Side-chain replacements in a nanobody designed against a helix-turn-helix protein

The target is a helix-turn-helix protein from Bacteroidota, or possibly one domain of it: MTILEIGDVMRKRRESLHLKQEDLSEMSGVGIKTIHLIEKGEGNPSYETLIKLFTILGMELIAKIKTIN

The starting binder is a nanobody (VHH): EVQLLESGGGEVQPGGSLRLSCAASGFTLSDAAMSWYRQAPGKQREWVSVIYLSGSTKYAESVKGRFTISRDNAKNTLYLQMSSLRAEDTAVYYCAKGGVHSRGGELLNKPDYWGQGTLVTVKP

The predicted pose of the binder on its target:
């Protein structure tokens, strides 16, 4: 997944939960400007930042071994 | 494996105080939203309080001003300080990992792990 795809999934999930970016910021401790940039696909978020946001949103990061073709 | 172990329950007089503890293992407590719930006899389990990753807290209206949620990250332990206890506070109290609520108190994401509970009895 690209950062643009991650941002889109995050925004859609946040909206489905009826959370404002401000609510997510207050709960996660991540700055609202950072959330805004990530959702636009423009940020360079750390793993720690993504985990904080995903924890509130009920999301997880998964690493997969690629299948060789 | 995630484990939550509540303690500190017991009998108390009306107006009294108790402090509940929840020892967490298998995860870092400050990396999760942490909640207290309670279940009185014959009633549905109800939300009491949450502390979020940031340290931001929220409370059910019935306990605001009387209960305080907190955590000690060095001990990986969640607390519920209860004061001005009333008969209606009699319940089994559960520590939970998770529980995200809207500003209006609506449950948005339910907890994924629960403790076994600790009984609090407020004498008549």
């Amino acid at each position: 997944m690209t950062i643009l795809e991650i941002g889109d999934v995050m925004r859609k999930r946040r909206e489905s939960l009826h959370l404002k970016q401000e609510d997510l910021s207050e709960m996660s401790g991540v700055g609202i400007k950072t959330i805004h940039l990530i959702e636009k696909g423009e940020g360079n978020p750390s793993y720690e930042t993504l985990i904080k946001l995903f924890t509130i949103l009920g999301m997880e990061l998964i690493a997969k071994i690629k299948t060789i073709n | 494996e995630v484990q939550l172990l509540e303690s500190g329950g017991g009998e108390v007089q009306p107006g009294g105080s108790l402090r509940l503890s929840c020892a967490a293992s298998g995860f870092t407590l400050s990396d999760a939203a942490m909640s207290w719930y309670r279940q009185a006899p014959g009633k549905q389990r109800e939300w009491v309080s949450v502390i979020y990753l940031s340290g931001s807290t929220k409370y059910a209206e019935s306990v605001k001003g009387r209960f305080t949620i907190s955590r000690d990250n060095a001990k990986n332990t969640l607390y519920l300080q209860m004061s001005s206890l009333r008969a209606e506070d009699t319940a089994v109290y559960y520590c939970a990992k998770g529980g995200v609520h809207s500003r209006g108190g609506e449950l948005l994401n339910k907890p994924d792990y629960w403790g076994q509970g600790t009984l609090v009895t407020v004498k008549p």

The site is largely helical. From the binder's CDR2 loop, Y52 rests on target M27, L53 lies against target K52 and T55, and L53, S54 and S56 form hydrogen bonds along target E26 and M27. From CDR3, V100 meets target M27 and I56, R103 forms salt bridges with target D23 and E26, L108 covers target L19, and N109 hydrogen-bonds to target R13 and I56.

All structures and binding changes here are computational predictions, not experimental observations. Numbering is sequential along each chain and follows no antibody scheme. Each design makes replacements in the best binder so far, the incumbent, and is compared with it.

L53W scores far below the starting design. Leucine fits against target K52 and T55 while its backbone hydrogen-bonds to that of target M27. With tryptophan the binder cannot be placed reliably, possibly because the large ring does not fit where the two backbones meet.

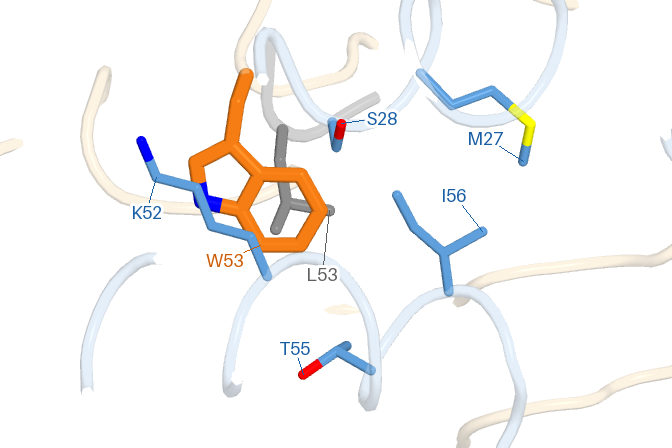
L53W near target M27, K52 and T55, with the old side chain gray, the new one orange and target residues blue. Throughout, dashed lines are the polar contacts of just the one model drawn; the text goes by what most predictions agree on, which may be fewer bonds.

L53P + S54Y underperforms in silico. Both original residues bond to the backbone of target M27, and the variant's binding geometry is uncertain. Proline lacks an amide hydrogen and tyrosine is much larger than serine, so either could disturb this close pairing.

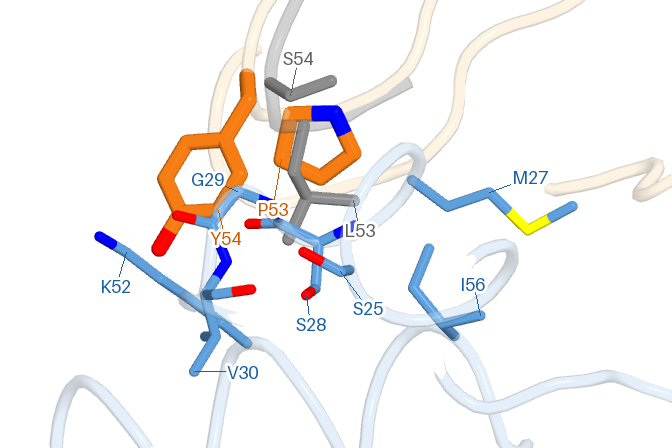
L53P + S54Y laid onto the incumbent's pose, near target M27, S28, G29 and K52.

Y52T is predicted to be severely damaging. Tyrosine lies on target M27, and aromatic rings are good partners for methionine's polarizable sulfur. No dependable arrangement emerges for threonine, which is probably too short to provide the same cover.

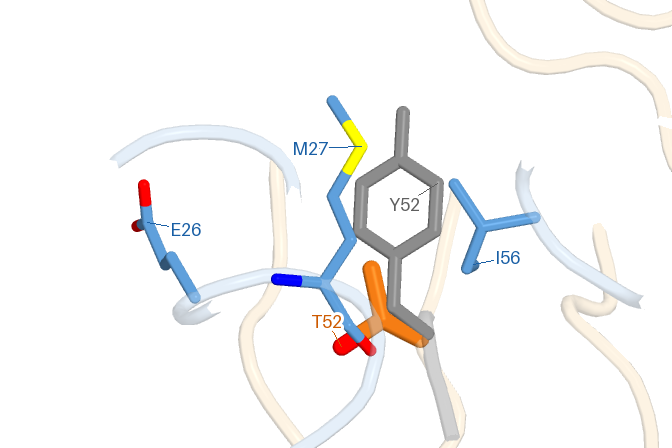
Y52T laid onto the incumbent's pose, with target E26, M27 and I56.

H101M, in CDR3, is predicted to be tolerated, scoring about level with the incumbent, and is not kept. Histidine and methionine both merely graze target M27, which may be why the change of chemistry matters so little.

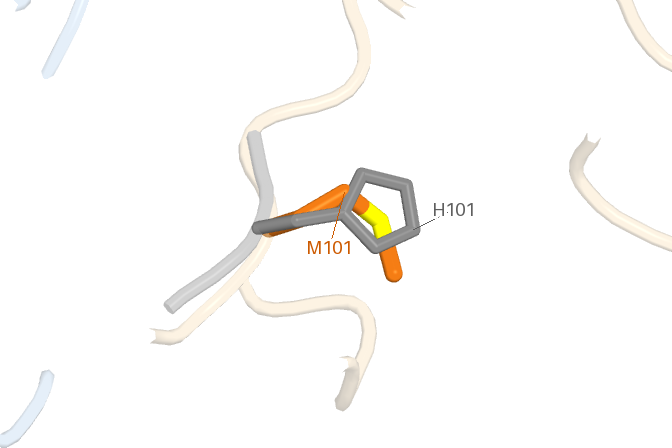
H101M, with no target residue close enough to be drawn.

With Y52I + S56Y, the modelled interface deteriorates sharply. The replacements remove the ring on target M27 and the serine that hydrogen-bonds to target E26, and no trustworthy contacts can be assigned afterwards. Given Y52T, losing the ring could be enough, although the two effects are not separated.

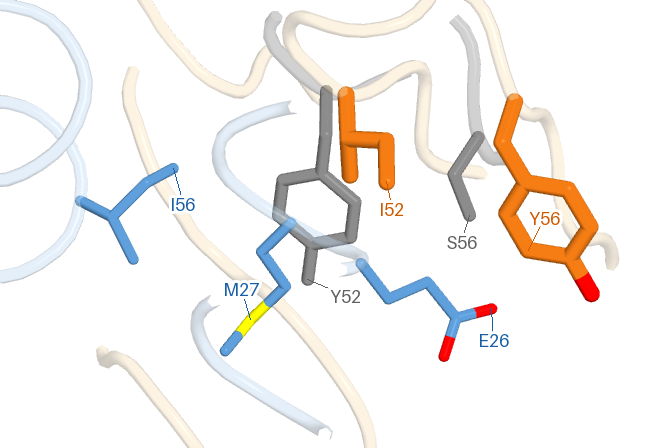
Y52I + S56Y beside target E26, M27 and I56.

L53Y is far inferior by the score. Leucine's fit against target K52 and T55 again gives way to an ill-defined complex. Since tyrosine and tryptophan behave alike, the space at binder position 53 seems better suited to a moderate aliphatic side chain than to a ring.

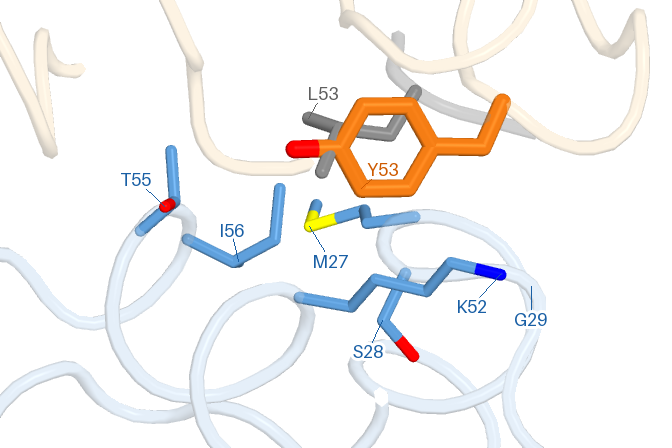
L53Y among target M27, S28, K52 and T55.

A32Y + V100A underperforms by a wide margin in silico. Binder A32, in CDR1, only brushes target T55, whereas V100 makes hydrophobic contact with target M27 and I56. The variant has no reliable placement. Shrinking valine could leave a gap, or tyrosine could crowd the surface, and this pair cannot distinguish the two.

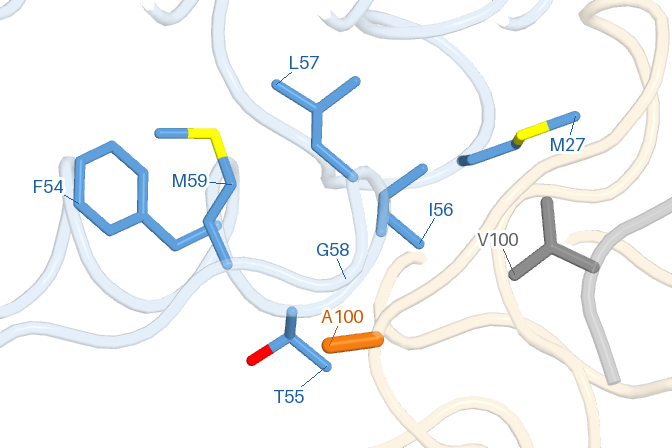
V100A laid onto the incumbent's pose, near target M27, T55 and I56.

V100H also scores far below the incumbent. Valine's contacts with target M27 and I56 are nonpolar, and a larger, more polar imidazole plausibly suits them poorly. The new complex is too uncertain to show where histidine would go.

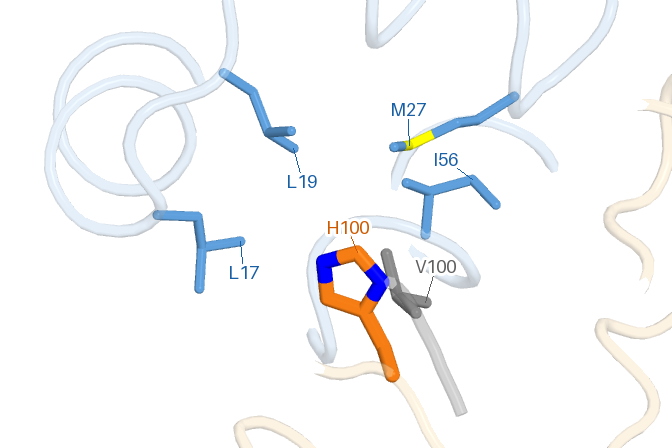
V100H with target L17, L19, M27 and I56.

Y52T + N109Y is predicted to be highly damaging. It removes both the ring on target M27 and the asparagine that bonds to target R13 and the I56 backbone, leaving the binder's position unresolved. Y52T alone already costs a great deal, so little can be concluded about N109Y.

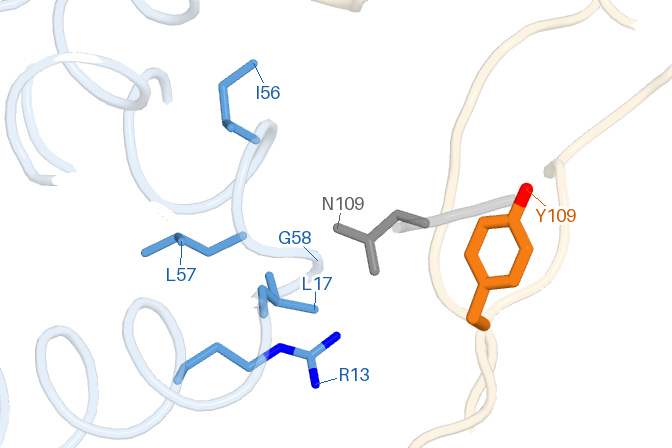
N109Y laid onto the incumbent's pose, near target R13, I56 and G58.

N109R outperforms the starting design in silico and becomes the incumbent. Arginine gives up asparagine's hydrogen bond to target R13, but keeps the one to the target I56 backbone, adds one to the T55 backbone and lies against G58. Carbonyls at the end of a helix are good acceptors for a guanidinium group, and this apparently outweighs the nearby positive charge of target R13.

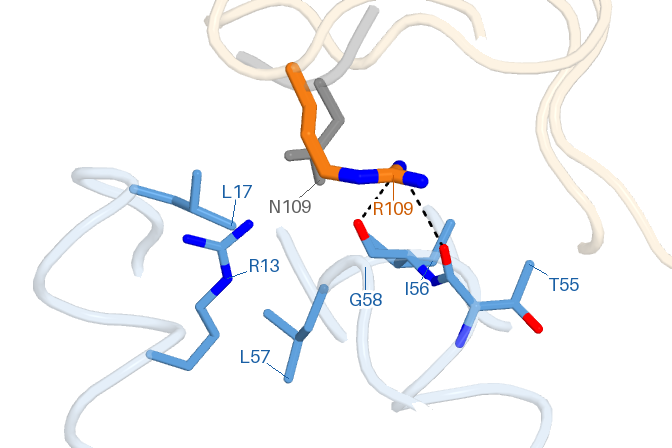
N109R with target R13, T55, I56 and G58.

S54K scores below this new incumbent. Serine hydrogen-bonds to the target backbone at E26 and M27, whereas lysine only leans on target G29. Binder R103 also loses its salt bridge with target E26. A short hydroxyl side chain seems able to reach backbone groups that a long one overshoots.

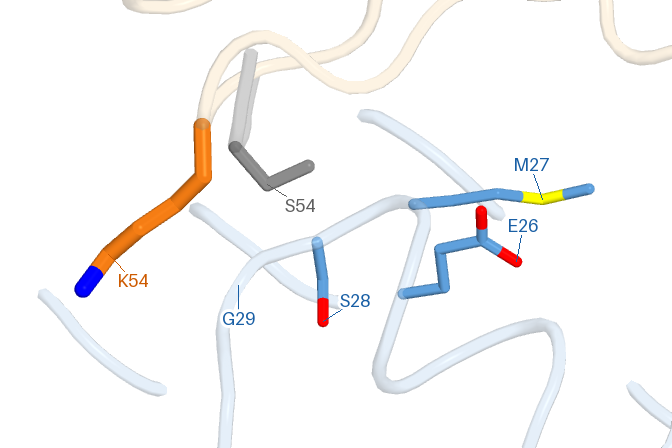
S54K beside target E26, M27, S28 and G29.

R109Q is inferior by the score, so arginine stays. Glutamine removes the like charge near target R13 and bonds to the target backbone at I56 and G58, while binder L108 gains contact with target L17. However, the bond to target T55 and the packing on G58 disappear. Arginine's reach or charge appears to serve this helix end better than either amide side chain.

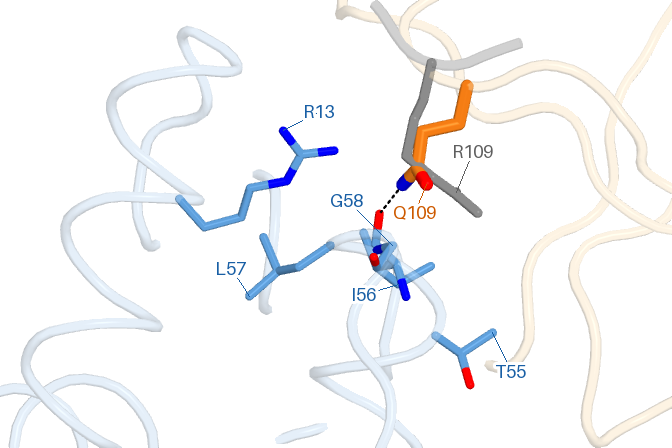
R109Q with target R13, T55, I56 and G58.

The modelled interface deteriorates with S56L. Leucine still touches target E26 but cannot hydrogen-bond to it as serine does, and binder K58 loses its salt bridge to the same glutamate. Binder R109 gains contact with target L57, which seemingly cannot make up for depriving a carboxylate of polar partners.

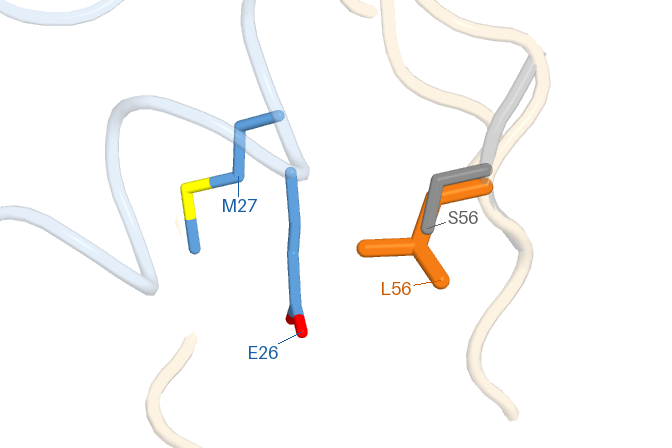
S56L next to target E26 and M27.

A33P + K110P is predicted to be advantageous, and both replacements are carried forward. Neither original residue has a lasting contact with the target. Afterwards P33, in CDR1, skims target T55 and I56, while P110, in CDR3, still has no stable partner. Binder L53 gains contact with target S28, and S54 loses a hydrogen bond to the target M27 backbone. These shifts do not clearly explain the gain. Proline may steady the loops, but neither replacement can be credited alone.

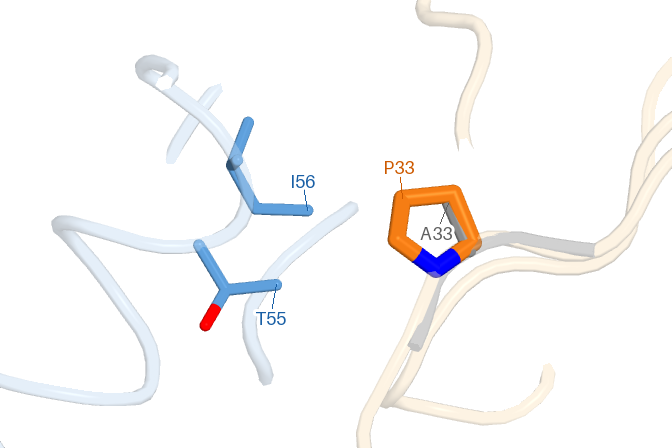
A33P near target T55 and I56.

L108W underperforms heavily in silico. Leucine contacts target L19, and tryptophan extends over target L17 and H18 as well. Meanwhile binder S54 loses its backbone pairing with target M27, and V100 parts from target I56. The bulky ring may shift the whole binder, gaining local contact at the expense of the fit elsewhere.

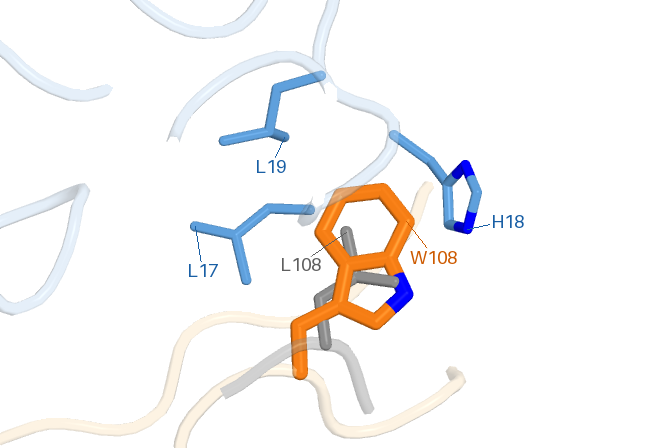
L108W against target L17, H18 and L19.

With A32Y alone, the modelled interface improves, and the replacement is kept. Alanine scarcely reaches target T55, whereas tyrosine settles against it, probably burying more surface. Binder V100 loses contact with target I56, so that particular contact seems dispensable. The result also points to V100A as the likelier problem in A32Y + V100A, although the background has since changed.

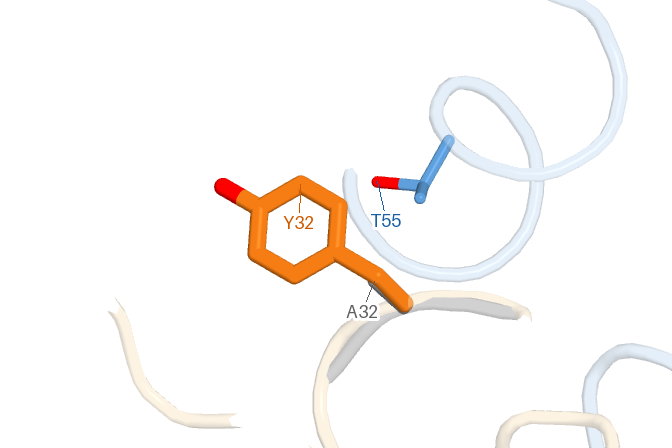
A32Y beside target T55.

The best design overall carries A32Y + A33P + N109R + K110P. It scores far above the start, and its interface is predicted with confidence.

Its sequence is: EVQLLESGGGEVQPGGSLRLSCAASGFTLSDYPMSWYRQAPGKQREWVSVIYLSGSTKYAESVKGRFTISRDNAKNTLYLQMSSLRAEDTAVYYCAKGGVHSRGGELLRPPDYWGQGTLVTVKP

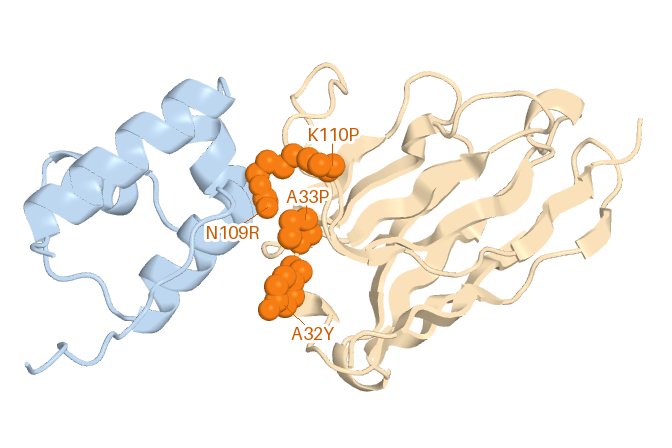
The whole final complex, with the target pale blue, the binder pale orange and the side chains that differ from the start as orange spheres.

The predictions favor a binder that surrounds target M27 with closely fitted side chains: an aromatic ring at binder position 52 and a compact hydrophobic valine at 100. Leucine at 53 lies on target K52 and T55 while pairing its backbone with M27. The neighboring acidic patch calls for polar partners, with small hydroxyl groups at binder 54 and 56, K58 facing target E26, and R103 bridging to target D23 and E26.

Around target T55 and I56, the predictions favor tyrosine at binder 32 for packing and arginine at 109 for hydrogen bonds to the backbone. Prolines at 33 and 110 are favored as a pair, and position 101 accepts histidine or methionine. They weigh against large rings at 53 or 108, loss of the ring at 52, histidine and probably alanine at 100, and long or nonpolar substitutes for the serines at 54 and 56.